A binder that meets the strands and loops of a protein has to deal with mixed chemistry: nonpolar side chains gain from being covered, while charges and backbone amides lose water on burial and need new partners. The site here, on the DNA repair protein RadC from an unclassified Clostridium, presented all of these to a nanobody of 122 residues.

Target sequence: MADLKLEKREIVKVIILNSQNVVIKTQTISYGATNSAIIDPKDIFSEAIKIGAPKIILVHNHPSGVSTPSKQDIDFTKKIEQASKIIGIQLLDHIVIGYNEFTSIKSYLLKKEGKEII

Starting nanobody: QVQLVESGGGVVQAGGSLRLSCAASGSLDRFNILAWYRQAPGNVRRLVAAITIKYGVLNYEDSVRGRFTISRDNAENTVSLQMNSLKPEDTAIYYCNVNRAFGGFSGGRSSWGQGTQVTVSS

The two are predicted to dock like this:
Amino acid sequence: MADLKLEKREIVKVIILNSQNVVIKTQTISYGATNSAIIDPKDIFSEAIKIGAPKIILVHNHPSGVSTPSKQDIDFTKKIEQASKIIGIQLLDHIVIGYNEFTSIKSYLLKKEGKEII
Amino acid sequence: QVQLVESGGGVVQAGGSLRLSCAASGSLDRFNILAWYRQAPGNVRRLVAAITIKYGVLNYEDSVRGRFTISRDNAENTVSLQMNSLKPEDTAIYYCNVNRAFGGFSGGRSSWGQGTQVTVSS
Repeated sequence: MADLKLEKREIVKVIILNSQNVVIKTQTISYGATNSAIIDPKDIFSEAIKIGAPKIILVHNHPSGVSTPSKQDIDFTKKIEQASKIIGIQLLDHIVIGYNEFTSIKSYLLKKEGKEII
Repeated sequence: QVQLVESGGGVVQAGGSLRLSCAASGSLDRFNILAWYRQAPGNVRRLVAAITIKYGVLNYEDSVRGRFTISRDNAENTVSLQMNSLKPEDTAIYYCNVNRAFGGFSGGRSSWGQGTQVTVSS
């Protein structure tokens, strides 16, 4: 496991939770040559739907080590939030992982835009 | 810096219960996860249970799922591990830990307690 190494590429994971916020599965959605701009919303929700899970968290890393969300990260989060409301699976947050830091996109947008979008 | 003080270890017979407690002194502002790890003789230290600060997300090692419960006092910087249906295989030194990891990604800095012995006799 590369627990002490920075990831060299963007990896997107979905953490699937039960109603008590217990992790029941962590699914890798994207690795290597794939980025968030091409991730289909159905791929985000498919496993949670199969399991019947009520909640997910999105997580991805920035190879740069800087956890500030990009415009693309924010746009993706808003898209998944809209889909989550239709599907009935709550998106708790989208977390960006850097080196020794992380950023909650929910908190970031509240602070910067003065409103919560997830 | 964060100091962690564990308590609640001891000797118990198989099938018994113990409750471990960990008090954190200092700021947790830069950490995300409170966890319990254990190390049996001759083995590496392994995660037992973790809880995140923001959402209370819970993660358990498969061998303890359903038997152990990690919980946090919201008003205190205290994390507890309720251990039920104990087995001889649970015998280990249990360590409290704070770190920045999340969602399977390594988090960098962490702090450890000194450990508390749990011994389960058959």

All structures and outcomes described here were computed, and none was verified by measurement. Residues are numbered sequentially along each chain, without an antibody numbering scheme.

In the starting CDR2, L58 formed backbone hydrogen bonds with target N21 and V23, V57 lay against target L17, and K54 and Y55 engaged target D93. In CDR3, F102 and F105 covered largely aliphatic strand residues around target V59. N32 of CDR1 rested on the target's own F102. Each candidate was made from the best design so far, the incumbent, and compared with it.

Computationally, the first candidate, Y55T/G107K, bound far less favorably than the starting design. Y55 had hydrogen-bonded to target N21, L92 and D93 and packed against D93, whereas G107 had only grazed target N100. The candidate could not be placed reliably. Threonine was probably too short to replace the tyrosine, although the lysine may have shared the blame.

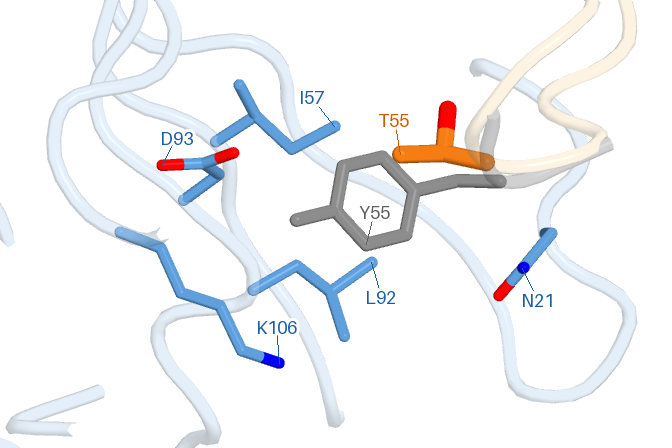
Y55T overlaid on the earlier pose near target N21, L92 and D93, with the old side chain gray, the new one orange and target residues blue. Here and below, any dashes link polar atoms that lie close in one sampled model; only those that persist from model to model count as bonds in the text.

With S106P, the binder was predicted to grip the target better. Serine had scarcely reached target D3, and proline packed against it. The ring offered more nonpolar surface and may also have stiffened CDR3. The gain came even though binder K54 lost its salt bridge to target D93 and its hydrogen bond to target S104. This candidate became the incumbent.

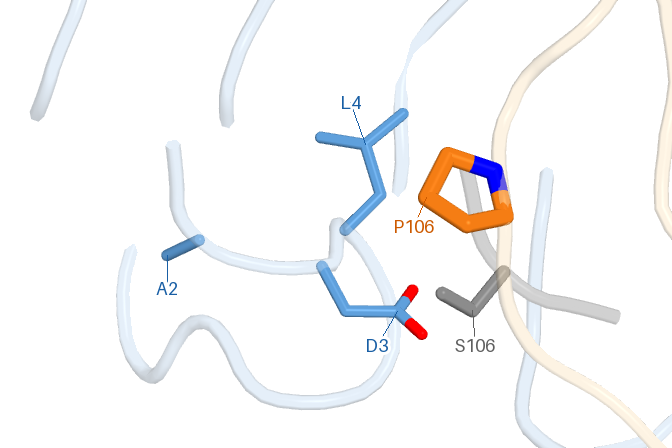
S106P beside target A2, D3 and L4.

F105E/G107Y was a loss for predicted binding. F105 had lain against target K13 and V59, but glutamate found no lasting partner, and position 107 had none before or after. The binder shifted, so that its F31 replaced N32 against target F102. Exchanging an aromatic ring for a charge was the likely cost, though neither substitution was tested alone.

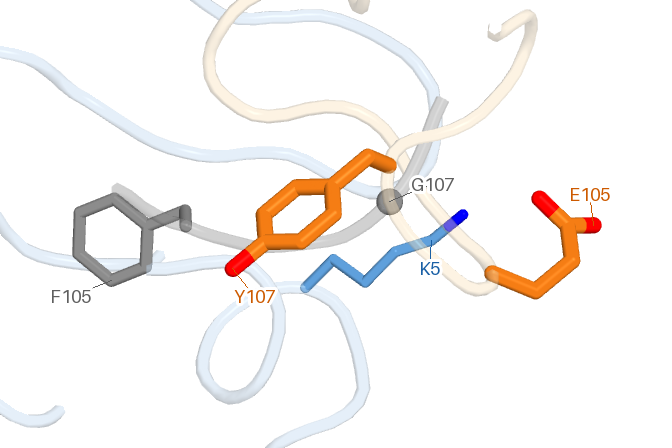
F105E/G107Y near target K5, with the old binder overlaid on the new pose.

Incorporating F102D was expected to reduce affinity sharply. Binder F102 had nestled among target I15, I57 and I95, and with aspartate no dependable binding geometry emerged. Isoleucines offer a carboxylate nothing in return for its lost water, which plausibly explained the result.

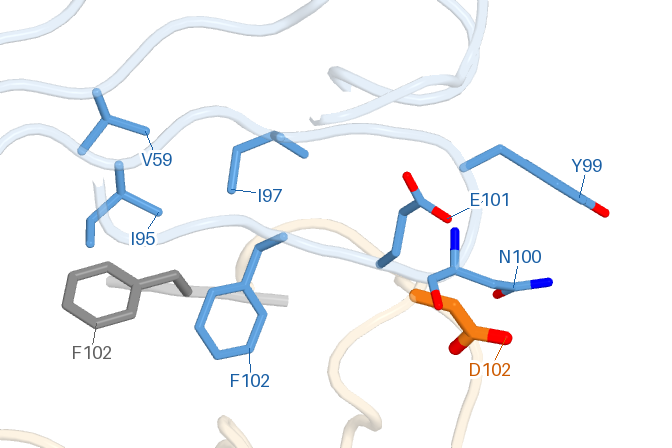
F102D overlaid on the earlier pose, with target V59, I95, I97 and F102.

Next came F105D/G107Y, which lowered predicted affinity relative to the incumbent. Aspartate gave up the ring's contacts with target K13 and V59 and only brushed target N100, while the tyrosine again found no steady partner. The binder shifted, and its K54 regained the salt bridge to target D93 without rescuing it. Both acids thus appeared poor replacements for F105, with the caveat that both came with G107Y.

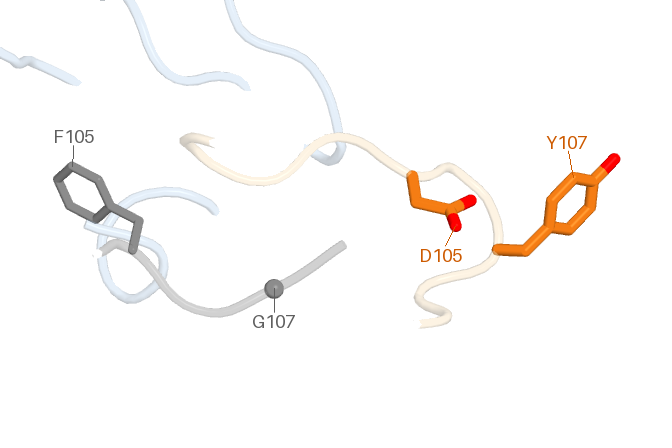
F105D/G107Y, with the old binder overlaid on the new pose.

Under Y55W/G108Q, computed affinity hardly moved. Tryptophan kept hydrogen bonds to target N21 and D93, lost the one to the L92 backbone, and packed against target L92, D93 and K106. Glutamine bonded to the backbone of target G98 and N100, where glycine had made only glancing contact. Another large aromatic donor therefore seemed acceptable at 55, but the added contacts brought no net benefit, and the S106P design remained the incumbent.

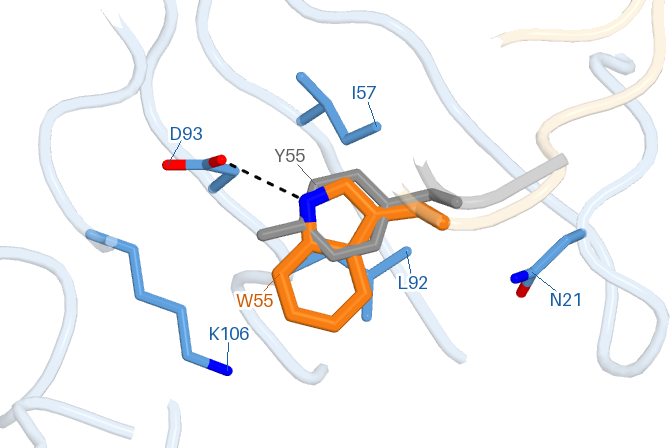
Y55W among target N21, L92, D93 and K106.

In the model, the binder carrying V57I/A101G bound more favorably than the incumbent. Isoleucine retained valine's contact with target L17 and also reached target I57, as might be expected if the extra carbon filled a nonpolar gap. A101 had lacked a steady contact, and glycine just touched target F102. The pose shifted as well, bringing binder R100 onto target I118 and binder F105 onto target M1 and I15. Better packing, a freer CDR3 or both could have been responsible, and the two substitutions were carried forward together.

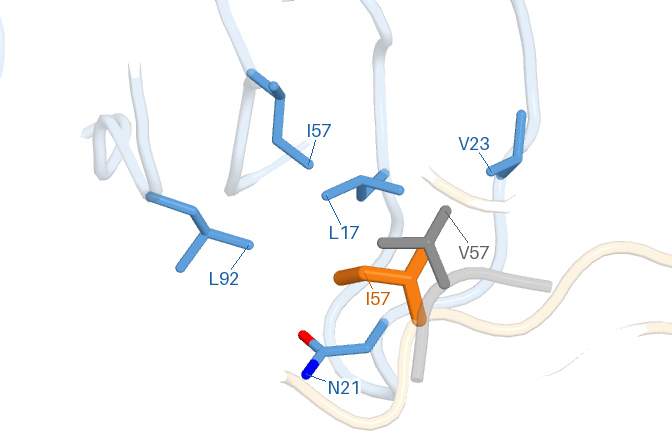
V57I with target L17, N21, V23, I57 and L92.

With Y55K, the modelled grip on the target was far worse. The tyrosine had packed against target D93 and hydrogen-bonded to target N21 and the L92 backbone; the lysine candidate had no trustworthy placement. A positive charge near an aspartate can look attractive, but a flexible chain apparently could not stand in for the broad, rigid ring.

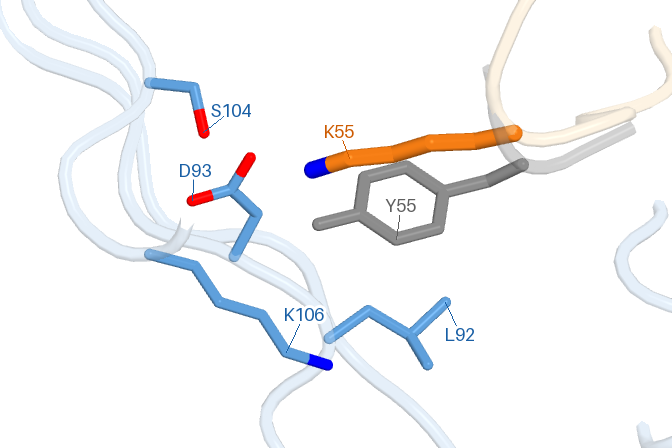
Y55K overlaid on the earlier pose near target L92, D93, S104 and K106.

F102N was a large loss for computed binding. In the incumbent, binder F102 contacted target M1, I95, I97 and F102, and with asparagine the complex became uncertain. Because asparagine is neutral, charge alone was unlikely to explain the earlier aspartate result. Both substitutions put a small polar group where a large hydrophobic one had been.

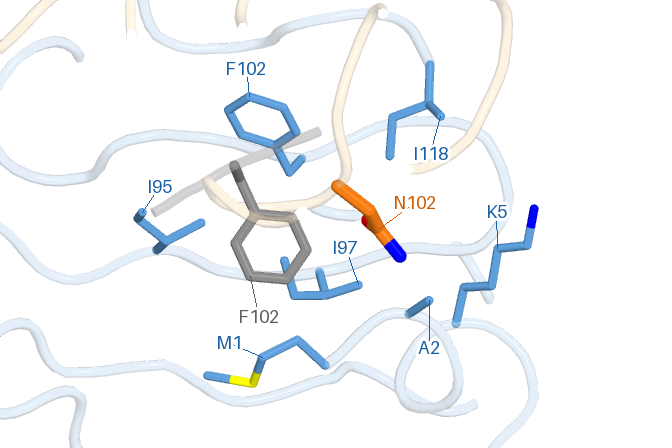
F102N overlaid on the earlier pose among target M1, I95, I97 and F102.

Incorporating I57K was predicted to cut affinity severely. The binder's isoleucine had sat against target L17 and I57, and lysine left no convincing bound arrangement. This patch had accommodated two branched hydrocarbons and probably could not compensate for burying an ammonium group.

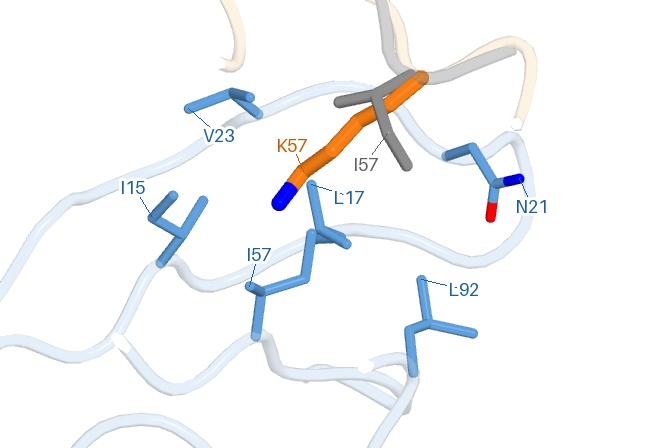
I57K overlaid on the earlier pose near target I15, L17, V23 and I57.

The next candidate, N59L, had a much lower predicted affinity than the incumbent. N59 had rested against target V23, so leucine might have seemed a natural match, yet the candidate could not be docked with confidence. The contacts did not explain this result.

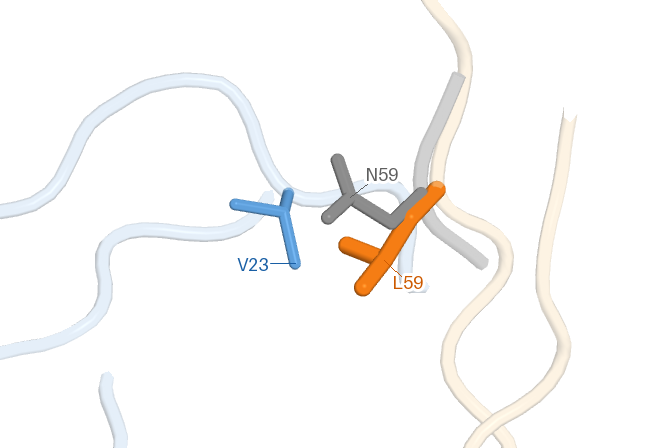
N59L overlaid on the earlier pose beside target V23.

Under L58I/F105P, expected affinity moved steeply downward. L58 had paired its backbone with target N21 and V23 and leaned on target V22, while F105 had covered target M1, I15, V23 and T26. No reliable complex remained. Proline removed the aromatic surface and may have distorted CDR3, although branching closer to the backbone at 58 could also have contributed.

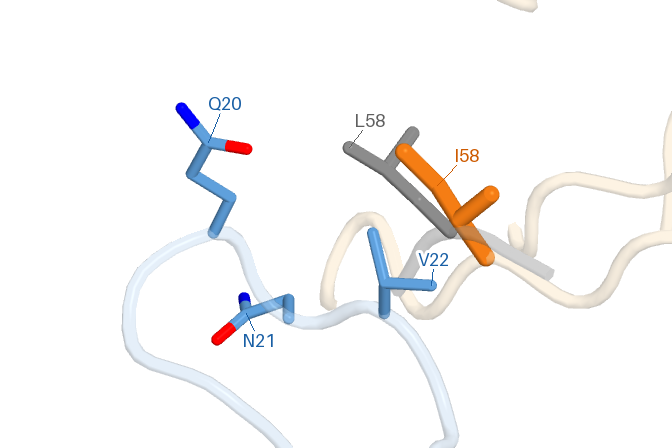
L58I beside target Q20, N21 and V22.

Computationally, the binder carrying Y55T/L58F bound much less favorably than the incumbent. The substitutions altered both the tyrosine facing target L92 and D93 and the leucine running along target N21 to V23, and the resulting placement was uncertain. Y55T had now appeared in two heavy losses, which cast suspicion on it without clearing L58F.

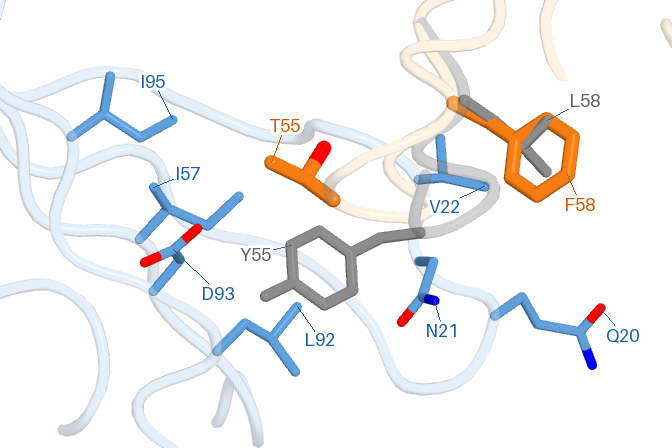
Y55T/L58F overlaid on the earlier pose, with target N21, V22, L92 and D93.

With R100T, the binder was modelled to hold the target better. Arginine had lain against target I118, whereas threonine settled against target N100. Elsewhere, binder K54, Y55 and F102 gained packing with target F102, L92 and I57, respectively, while the contacts with target M1 and a hydrogen bond from binder R65 to target V23 disappeared. The shorter side chain may have let the loops sit more snugly on the strands. This candidate became the incumbent.

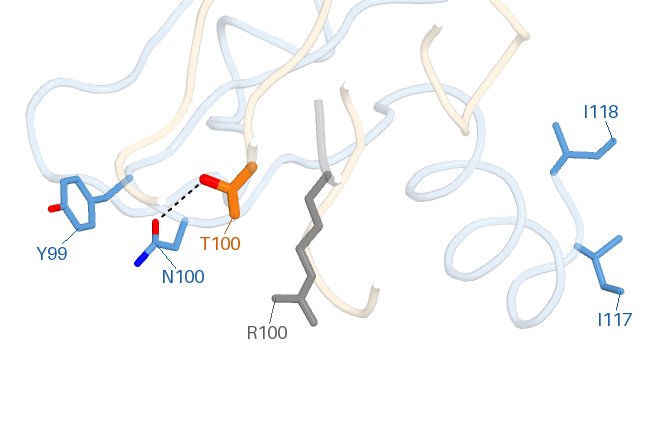
R100T with target Y99, N100, I117 and I118.

L58V/G103L was neutral for predicted binding. Valine kept the backbone hydrogen bonds to target N21 and V23 but lost the packing against V22. Leucine at 103 made a firm contact with target I15, which glycine had only skimmed, while binder K54 and F102 both left target F102. Gains and losses may have cancelled, and neither substitution was kept.

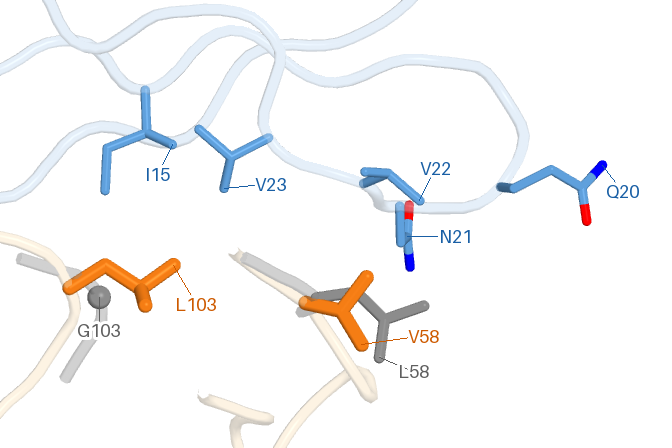
L58V/G103L near target I15, N21, V22 and V23.

Incorporating N32D reduced computed affinity greatly. Aspartate still lay against target F102, as asparagine had, but binder K54, Y55 and I57 lost packing with target F102, L92 and N21, respectively. Since the two side chains are almost the same shape, the likely cause was the negative charge, poorly solvated beside an aromatic ring.

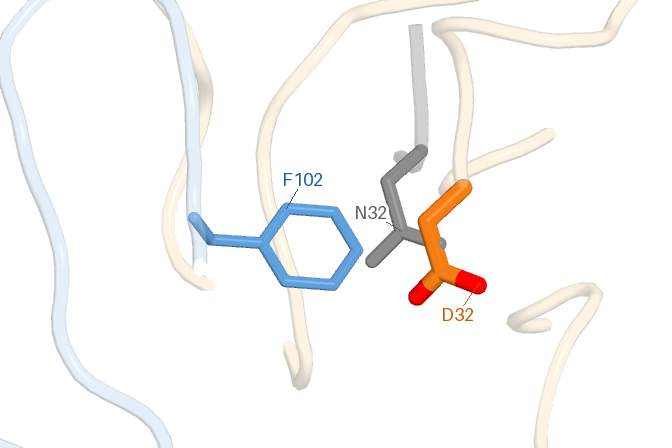
N32D beside target F102.

Then came G107N, which neither raised nor lowered predicted affinity appreciably. Glycine had made light contact with target Y99, and asparagine hydrogen-bonded to the backbone of target G98 and E101. However, binder G108 lost its backbone bond to target Y99. One polar interaction seemed to have been traded for others, and the incumbent stayed.

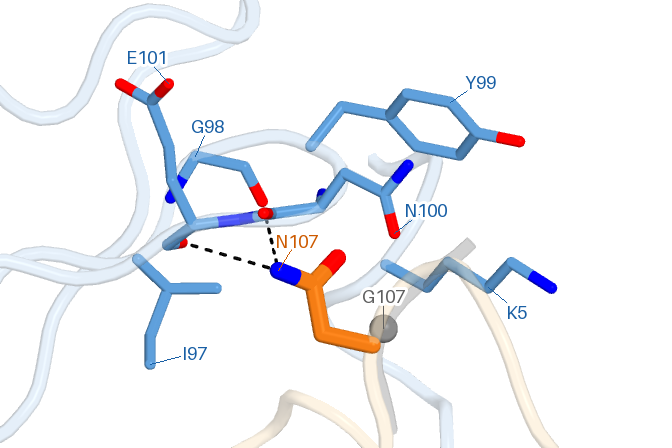
G107N near target G98, Y99, N100 and E101.

The best design overall carried V57I/R100T/A101G/S106P. It was predicted to bind far better than the starting nanobody, and its interface was modelled with confidence.

Final sequence: QVQLVESGGGVVQAGGSLRLSCAASGSLDRFNILAWYRQAPGNVRRLVAAITIKYGILNYEDSVRGRFTISRDNAENTVSLQMNSLKPEDTAIYYCNVNTGFGGFPGGRSSWGQGTQVTVSS

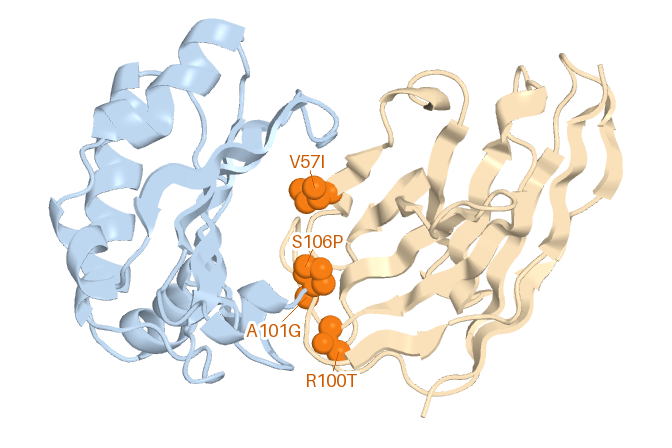
The final complex, with the target pale blue, the binder pale orange and side chains that differ from the start shown as orange spheres.

The predictions favored a binder that covered this target's nonpolar strands with hydrophobic side chains from CDR2 and CDR3. Binder F102, against target I57, I95 and F102, was the clearest case. A branched aliphatic residue suited position 57, facing target L17 and I57, and phenylalanine appeared to suit 105, near target V59 and I97, although it was only ever replaced alongside another substitution. Position 55 favored a large aromatic able to donate a hydrogen bond near target D93, whether tyrosine or, apparently, tryptophan.

Around that core, the favored design paired the backbone at 58 with target N21 and V23, and the backbone at 108 and 109 with target Y99 and N100. It kept asparagine at 32 and 59, and benefited from threonine at 100, proline at 106, and isoleucine at 57 together with glycine at 101. The predictions argued against small polar residues at 102, lysine at 55 or 57, aspartate at 32, leucine at 59, and probably threonine at 55 and acids or proline at 105. Extra hydrogen bonds from side chains at 107 or 108 brought no evident gain in predicted affinity.